Researcher: The target is phosphoglycolate phosphatase from Calditrichota: MTEKLKIELIIFDLDGTLAETRQDIADAANYMLAQLKLPTLPEATITSYVGNGIKKLIERCLPGSSESLREQGFNFFVEFYANHLADNTYLYPGVLNILKELRQLKMAVLSNKAQRFTEEIIHKLDIENYFKIVMGSNPHFPKKPAPDSINHIIETLDCSKQKTIIIGDTKNDIIAGKAANIHTCAVTYGFRSKEKLLKYNPDFMIDSIVELNDILVPSF

The starting minibinder is: SDELDELISELDSANDAELNELSEEIIEIYREVLEKRRDEDDFDDDDIEAQAEQIREIFKQLKNPEQKRIYLRDVLADIKRMEEDDDD

Predicted structure:
Amino acid sequence: MTEKLKIELIIFDLDGTLAETRQDIADAANYMLAQLKLPTLPEATITSYVGNGIKKLIERCLPGSSESLREQGFNFFVEFYANHLADNTYLYPGVLNILKELRQLKMAVLSNKAQRFTEEIIHKLDIENYFKIVMGSNPHFPKKPAPDSINHIIETLDCSKQKTIIIGDTKNDIIAGKAANIHTCAVTYGFRSKEKLLKYNPDFMIDSIVELNDILVPSF
Amino acid sequence: SDELDELISELDSANDAELNELSEEIIEIYREVLEKRRDEDDFDDDDIEAQAEQIREIFKQLKNPEQKRIYLRDVLADIKRMEEDDDD
Repeated sequence: MTEKLKIELIIFDLDGTLAETRQDIADAANYMLAQLKLPTLPEATITSYVGNGIKKLIERCLPGSSESLREQGFNFFVEFYANHLADNTYLYPGVLNILKELRQLKMAVLSNKAQRFTEEIIHKLDIENYFKIVMGSNPHFPKKPAPDSINHIIETLDCSKQKTIIIGDTKNDIIAGKAANIHTCAVTYGFRSKEKLLKYNPDFMIDSIVELNDILVPSF
Repeated sequence: SDELDELISELDSANDAELNELSEEIIEIYREVLEKRRDEDDFDDDDIEAQAEQIREIFKQLKNPEQKRIYLRDVLADIKRMEEDDDD
């Protein structure tokens, strides 16, 4: 490959893309289950439930639950996670380097994780200053795979779709990017297998975040 | 739908042994709904089996028939909700 993609805006997912968060999420889910007197789950099982927001995660952890039980679970999960979200959370290898190397680009975070938790993790990992926008789940826009938040970020930053790429580790990132008519890049080191990601035909697939240097170049 | 409505009616009058039998039938229906949704939920076979087994483990913890009946009714409501999402 001799020609790199010209990019002015990179949109990153958080969980499974910038940061390894699965242990802290699983700990919160299992705290919730224990408080509800229900069987705990393996971390890998809980990880497969992540990607569609906290309410869907809780729903998948509580099959056959009433609305009342899910509300109780939500309160336990949030109580625990708010106090423990960064206990075992860390940046994937190479993330800090790539953020520094690509700092001339406009960069944003787009996550289905609640806005306050998204902001807190980015702050605790000391990377908030790299991003023009940090967007988590909020009442104004539907979650990925809907393209609405991507379109909002592009419009707000006065960027073009043709020079925008989304980087993520689940189908939700690929589907949202395609729906927004931007470039899509899947990472294989996160929460989903390469086999699952290939089904959604990302434009690029990388095994390490530093490979972004091999596929894109800043365009001003 | 008609099958789910019949199961709800059977739950109302089921004794403990009948509730245990109904639990396995309801779990199988739950598994079938997850099979139809596997791409939407991004589930493989292990994920679907984990969901079904979790229902079975929760059900095993319940000691009296009324708790079992309530839980199975809630599982059927969950199935109905998942099927309605597919209609769109």

Modeller: All structures and binding outcomes here are computed by a model, not measured.

Researcher: The first trial is D39T, in the binder's second helix. What happens?

Modeller: Predicted binding is reduced, so the starting design remains the incumbent. Both residues make a backbone hydrogen bond to target K171, and binder Y30 gains contact with target P63. Losing a negative charge near the target's lysines may be the cost.

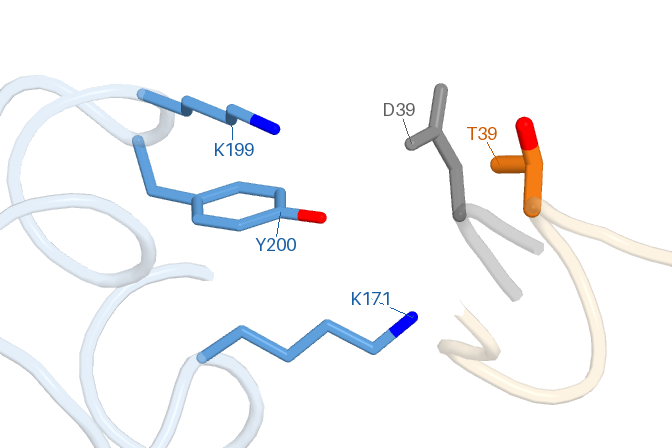
D39T beside target K171, K199 and Y200, with the old side chain gray, the new one orange and target residues blue. Only one of the repeated predictions is pictured each time, with dashes for its possible hydrogen bonds; a bond that most other predictions lack is treated as absent in the text.

Researcher: What about E40Q, I55T and D74N together, in helices 2, 3 and 4?

Modeller: They come out behind in the prediction. Q40 keeps the backbone bond to target K171, N74 gains a hydrogen bond to target G64, and binder Y30 again meets target P63. However, the smaller, polar T55 nearly loses isoleucine's packing against that proline. This could explain the loss, but no substitution is isolated.

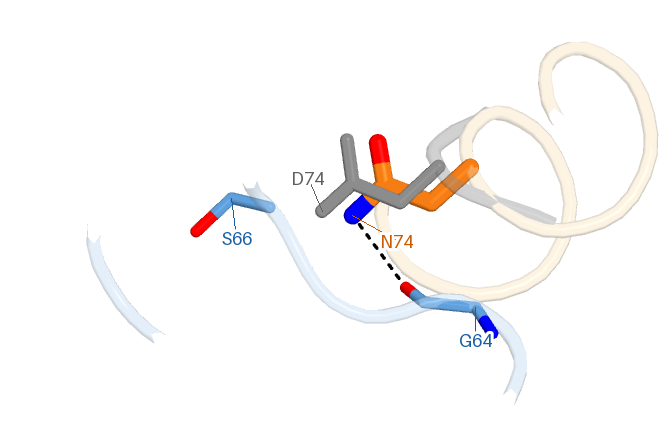
D74N with target G64 and S66.

Researcher: And Q54M in helix 3 with D78E in helix 4?

Modeller: Predicted affinity increases, and the pair enters the incumbent. Q54 lies against target L41 and P63 and hydrogen-bonds to the C61 backbone. Methionine gives up that bond but also reaches L33, L38 and P39, a nonpolar patch that plausibly suits its flexible, oily side chain. E78 keeps the backbone bond to target G64, with less packing. Elsewhere, binder D39 gains a salt bridge to target K199, while binder D47 loses one to K196. Neither substitution can take sole credit.

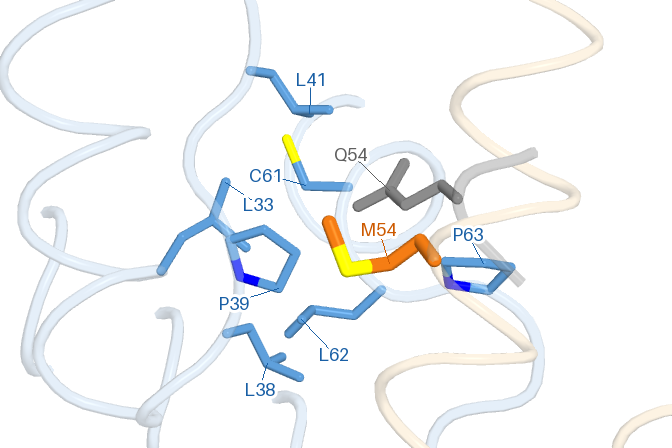
Q54M among target L33, L38, P39, L41, C61, L62 and P63.

Researcher: How does D74G fare in helix 4?

Modeller: It is inferior by the score. Aspartate only grazes target G64 and S66, and glycine just G64, so the contacts explain little. Glycine's flexibility may destabilize the helix.

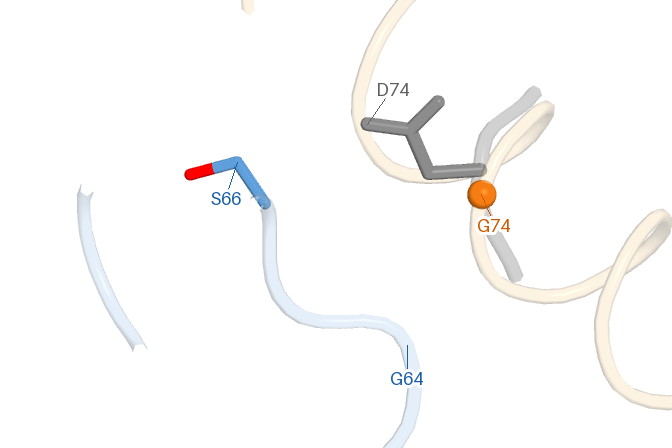
D74G near target G64 and S66.

Researcher: What does F43L do, in the loop between helices 2 and 3?

Modeller: Predicted affinity decreases. Phenylalanine rests against both target Y49 and R60, whereas leucine reaches only Y49. A broad aromatic ring probably spans the tyrosine and arginine better.

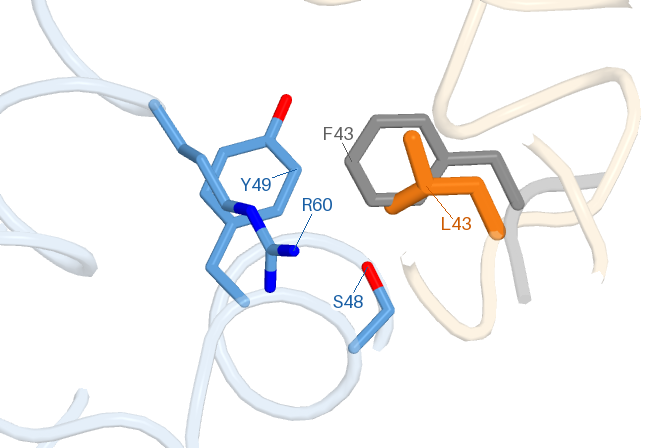
F43L with target S48, Y49 and R60.

Researcher: Suppose F43L comes with E57W, in helix 3.

Modeller: That pair falls far behind in the prediction. L43 again misses target R60. Tryptophan adds target L38 to glutamate's contact with P39, but binder M54 loses target L33 and L41, and binder Q61 loses its bond to the target K37 backbone. The bulky ring may be crowding its neighbours out of place.

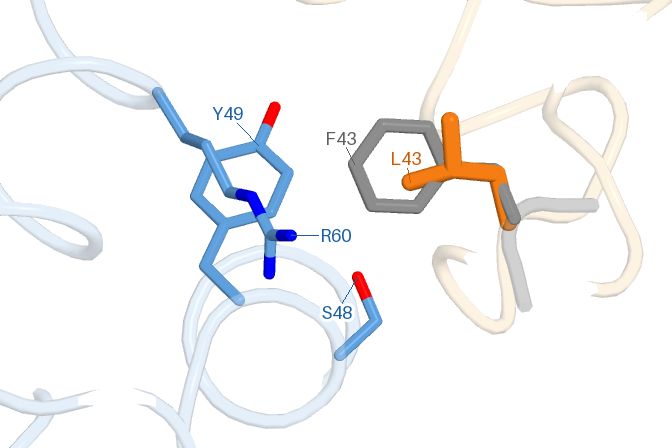
F43L beside target S48, Y49 and R60.

Researcher: What about I58E, also in helix 3?

Modeller: Predicted binding is greatly reduced, and the model cannot place this binder reliably. Isoleucine sits against target L38 and L62. Burying a charge among leucines would be costly, though there are no dependable new contacts to confirm this.

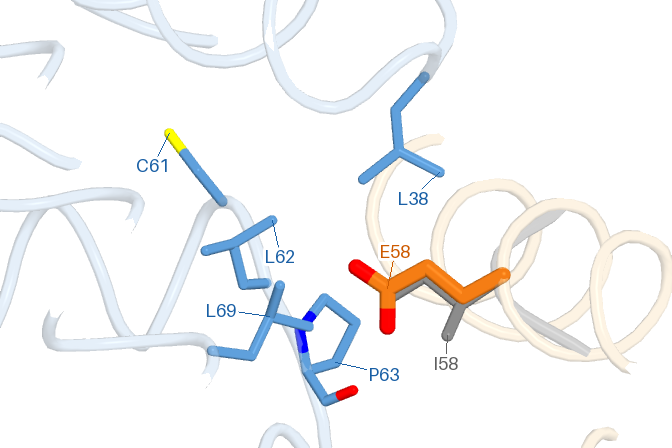
I58E laid onto the earlier design's pose, with target L38, C61, L62, P63 and L69.

Researcher: And I58F at the same position?

Modeller: It is far inferior by the score. Phenylalanine keeps target L38 but loses L62. Binder M54 loses target L33 and binder D47 its bond to S48, while binder Q51 trades packing on target Y49 for hydrogen bonds to Y49 and R60. Taken with I58E, this suggests the site needs isoleucine's shape as well as its nonpolar character.

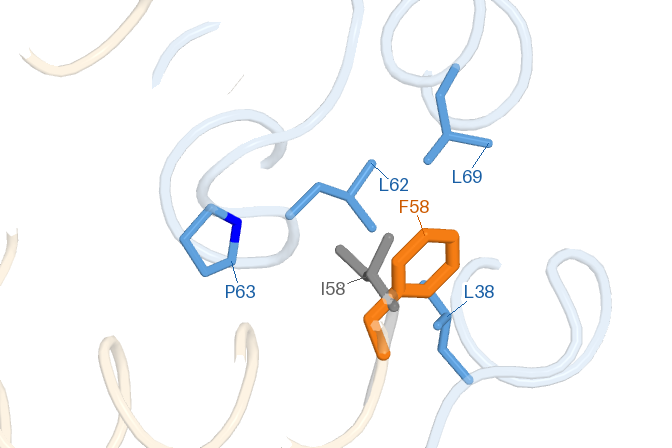
I58F with target L38, L62, P63 and L69.

Researcher: How does E40D do in helix 2?

Modeller: It comes out behind the incumbent in the prediction. The charge and the backbone bond to target K171 both persist, so the contacts offer no explanation. Aspartate's lower helix propensity is one possibility.

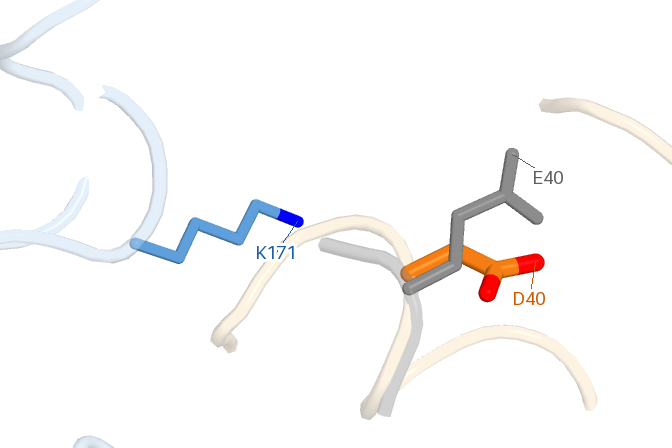
E40D beside target K171.

Researcher: What happens with D74N alone?

Modeller: Predicted binding is essentially unchanged, and the incumbent stays. Asparagine settles against target G64, which aspartate only brushes, to no evident benefit. This hints that E40Q or I55T accounts for the earlier loss, although the background now differs.

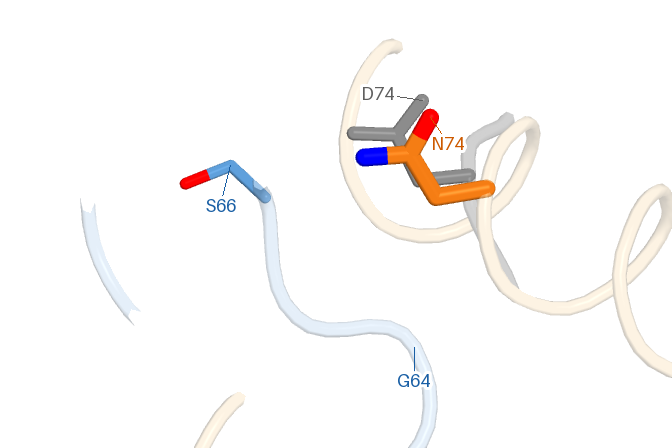
D74N with target G64 and S66.

Researcher: Next is D46A, early in helix 3.

Modeller: Predicted binding is improved, and A46 joins the incumbent. Neither residue has a lasting contact with the target, but binder Q51 gains hydrogen bonds to target Y49 and the R60 backbone. Alanine may steady the helix or ease repulsion in this acidic stretch. Those bonds also appear with I58F, so they alone guarantee nothing.

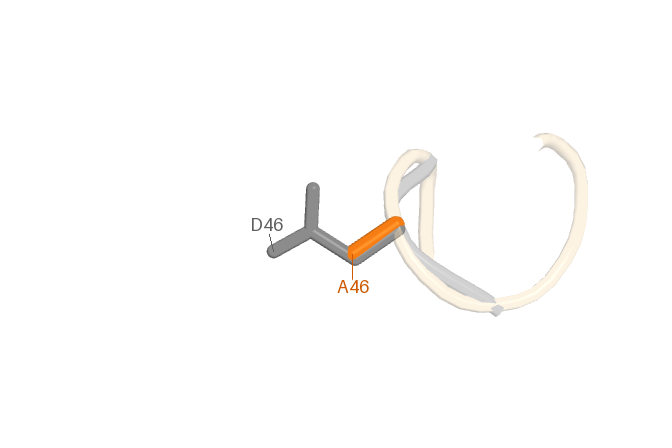
D46A, with no target residue close enough to draw.

Researcher: What about F43L with D74G and D86L, both in helix 4?

Modeller: Predicted affinity decreases sharply. L43 loses target Y49 and R60 and merely skims S48. Binder D42 and Q51 lose backbone bonds to target K196 and R60, respectively. Position 74 still hardly meets the target, and 86 has no stable contact before or after. F43L and D74G are each unfavorable alone, so D86L need not be responsible.

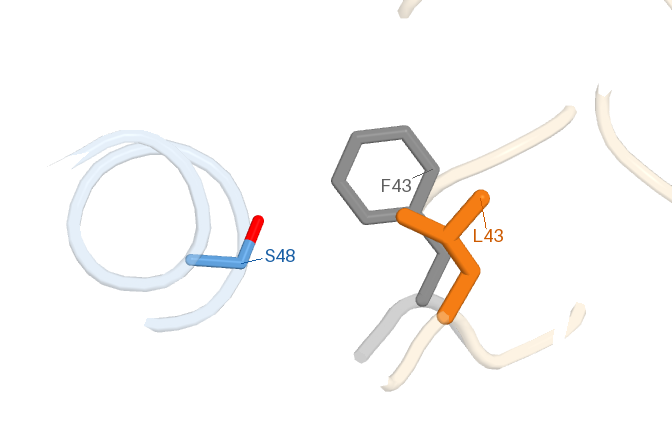
F43L near target S48, with the old binder laid onto the new pose.

Researcher: And E40I, E57V and D86L together?

Modeller: The combination is superior by the score and becomes the incumbent. I40 keeps the backbone bond to target K171, V57 packs against target P39 as glutamate does, and L86 has no persistent contact. Binder D39 gains a backbone bond to target Y200, while binder M54 loses L33. Compact, nonpolar valine may suit the proline, and shedding negative charge may help, but the contributions cannot be separated.

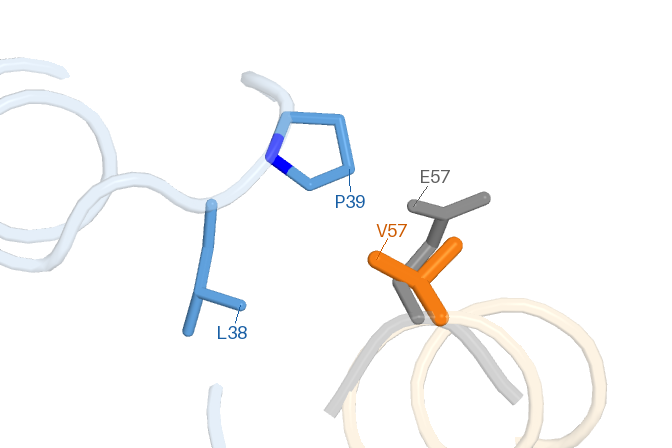
E57V with target L38 and P39.

Researcher: What does A50R do in helix 3?

Modeller: Predicted binding is reduced. Alanine lightly touches target L41, T45 and Y49, while arginine packs against T45 and hydrogen-bonds to it. The new contacts do not explain the loss. A long, charged side chain may cost more to accommodate than its bond repays.

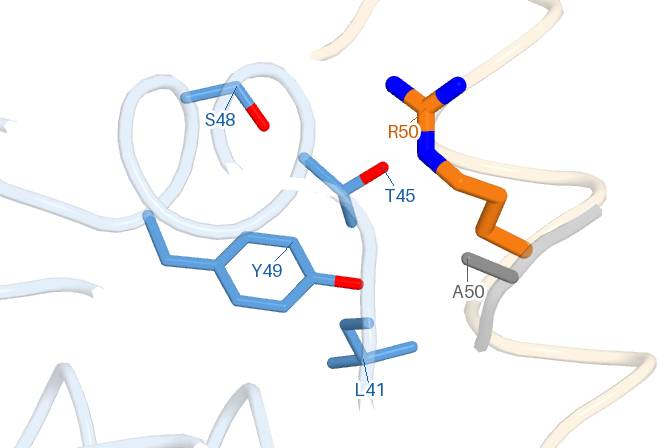
A50R among target L41, T45, S48 and Y49.

Researcher: And F43L paired with D74Y?

Modeller: They come out far behind in the prediction. L43 leaves target Y49 and R60 and only brushes K196. Y74 rests on target S66, replacing a faint contact with G64. Binder D39 loses its bond to target Y200, and binder Q51 its bonds to Y49 and R60. Losing the loop's aromatic anchor probably contributes, but tyrosine's share is unresolved.

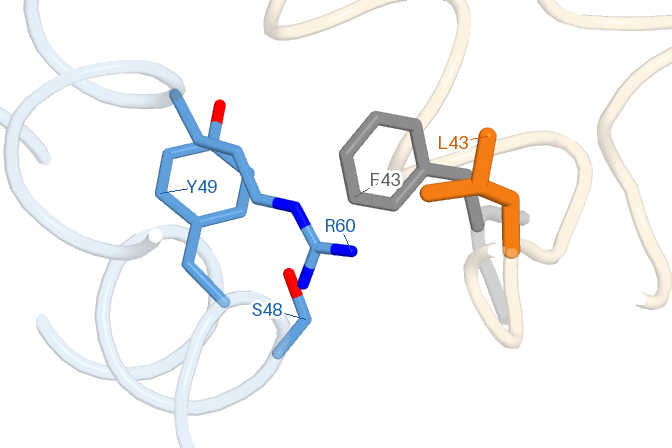
F43L with target S48, Y49 and R60.

Researcher: Which design is best overall?

Modeller: The incumbent carrying E40I, D46A, Q54M, E57V, D78E and D86L. It is far superior to the start by the score, with a confidently predicted interface. Its sequence is: SDELDELISELDSANDAELNELSEEIIEIYREVLEKRRDIDDFDDADIEAQAEMIRVIFKQLKNPEQKRIYLRDVLAEIKRMEEDLDD

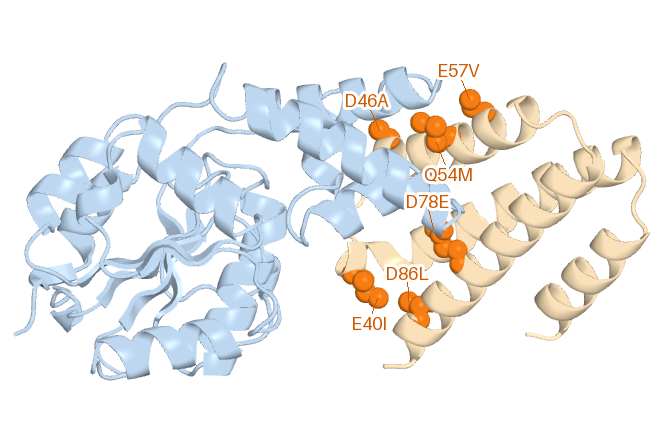
The final complex, with the target pale blue, the binder pale orange and side chains that differ from the start as orange spheres.

Researcher: What does this target want from a binder?

Modeller: The predictions favor well-fitted nonpolar side chains on helix 3, with M54, I55, V57 and I58 covering target L38, P39, L41 and P63. They favor aromatic F43 against target Y49 and R60, and helix-friendly alanine at 46. Support for M54 and V57 comes only from combined substitutions.

Around that core, the best model keeps acidic binder residues D39, D41 and D42 paired with target K199, R60 and R192, respectively. Polar binder residues supply hydrogen bonds: D47 to target S48, Q51 to Y49 and R60, and Y71 and E78 to the backbone of P63 and G64.

The predictions disfavor charge or an aromatic ring at 58, leucine at 43, arginine at 50, threonine at 39, aspartate at 40, glycine at 74 and probably tryptophan at 57. An added contact appears to be worth little if it disturbs the fit around it.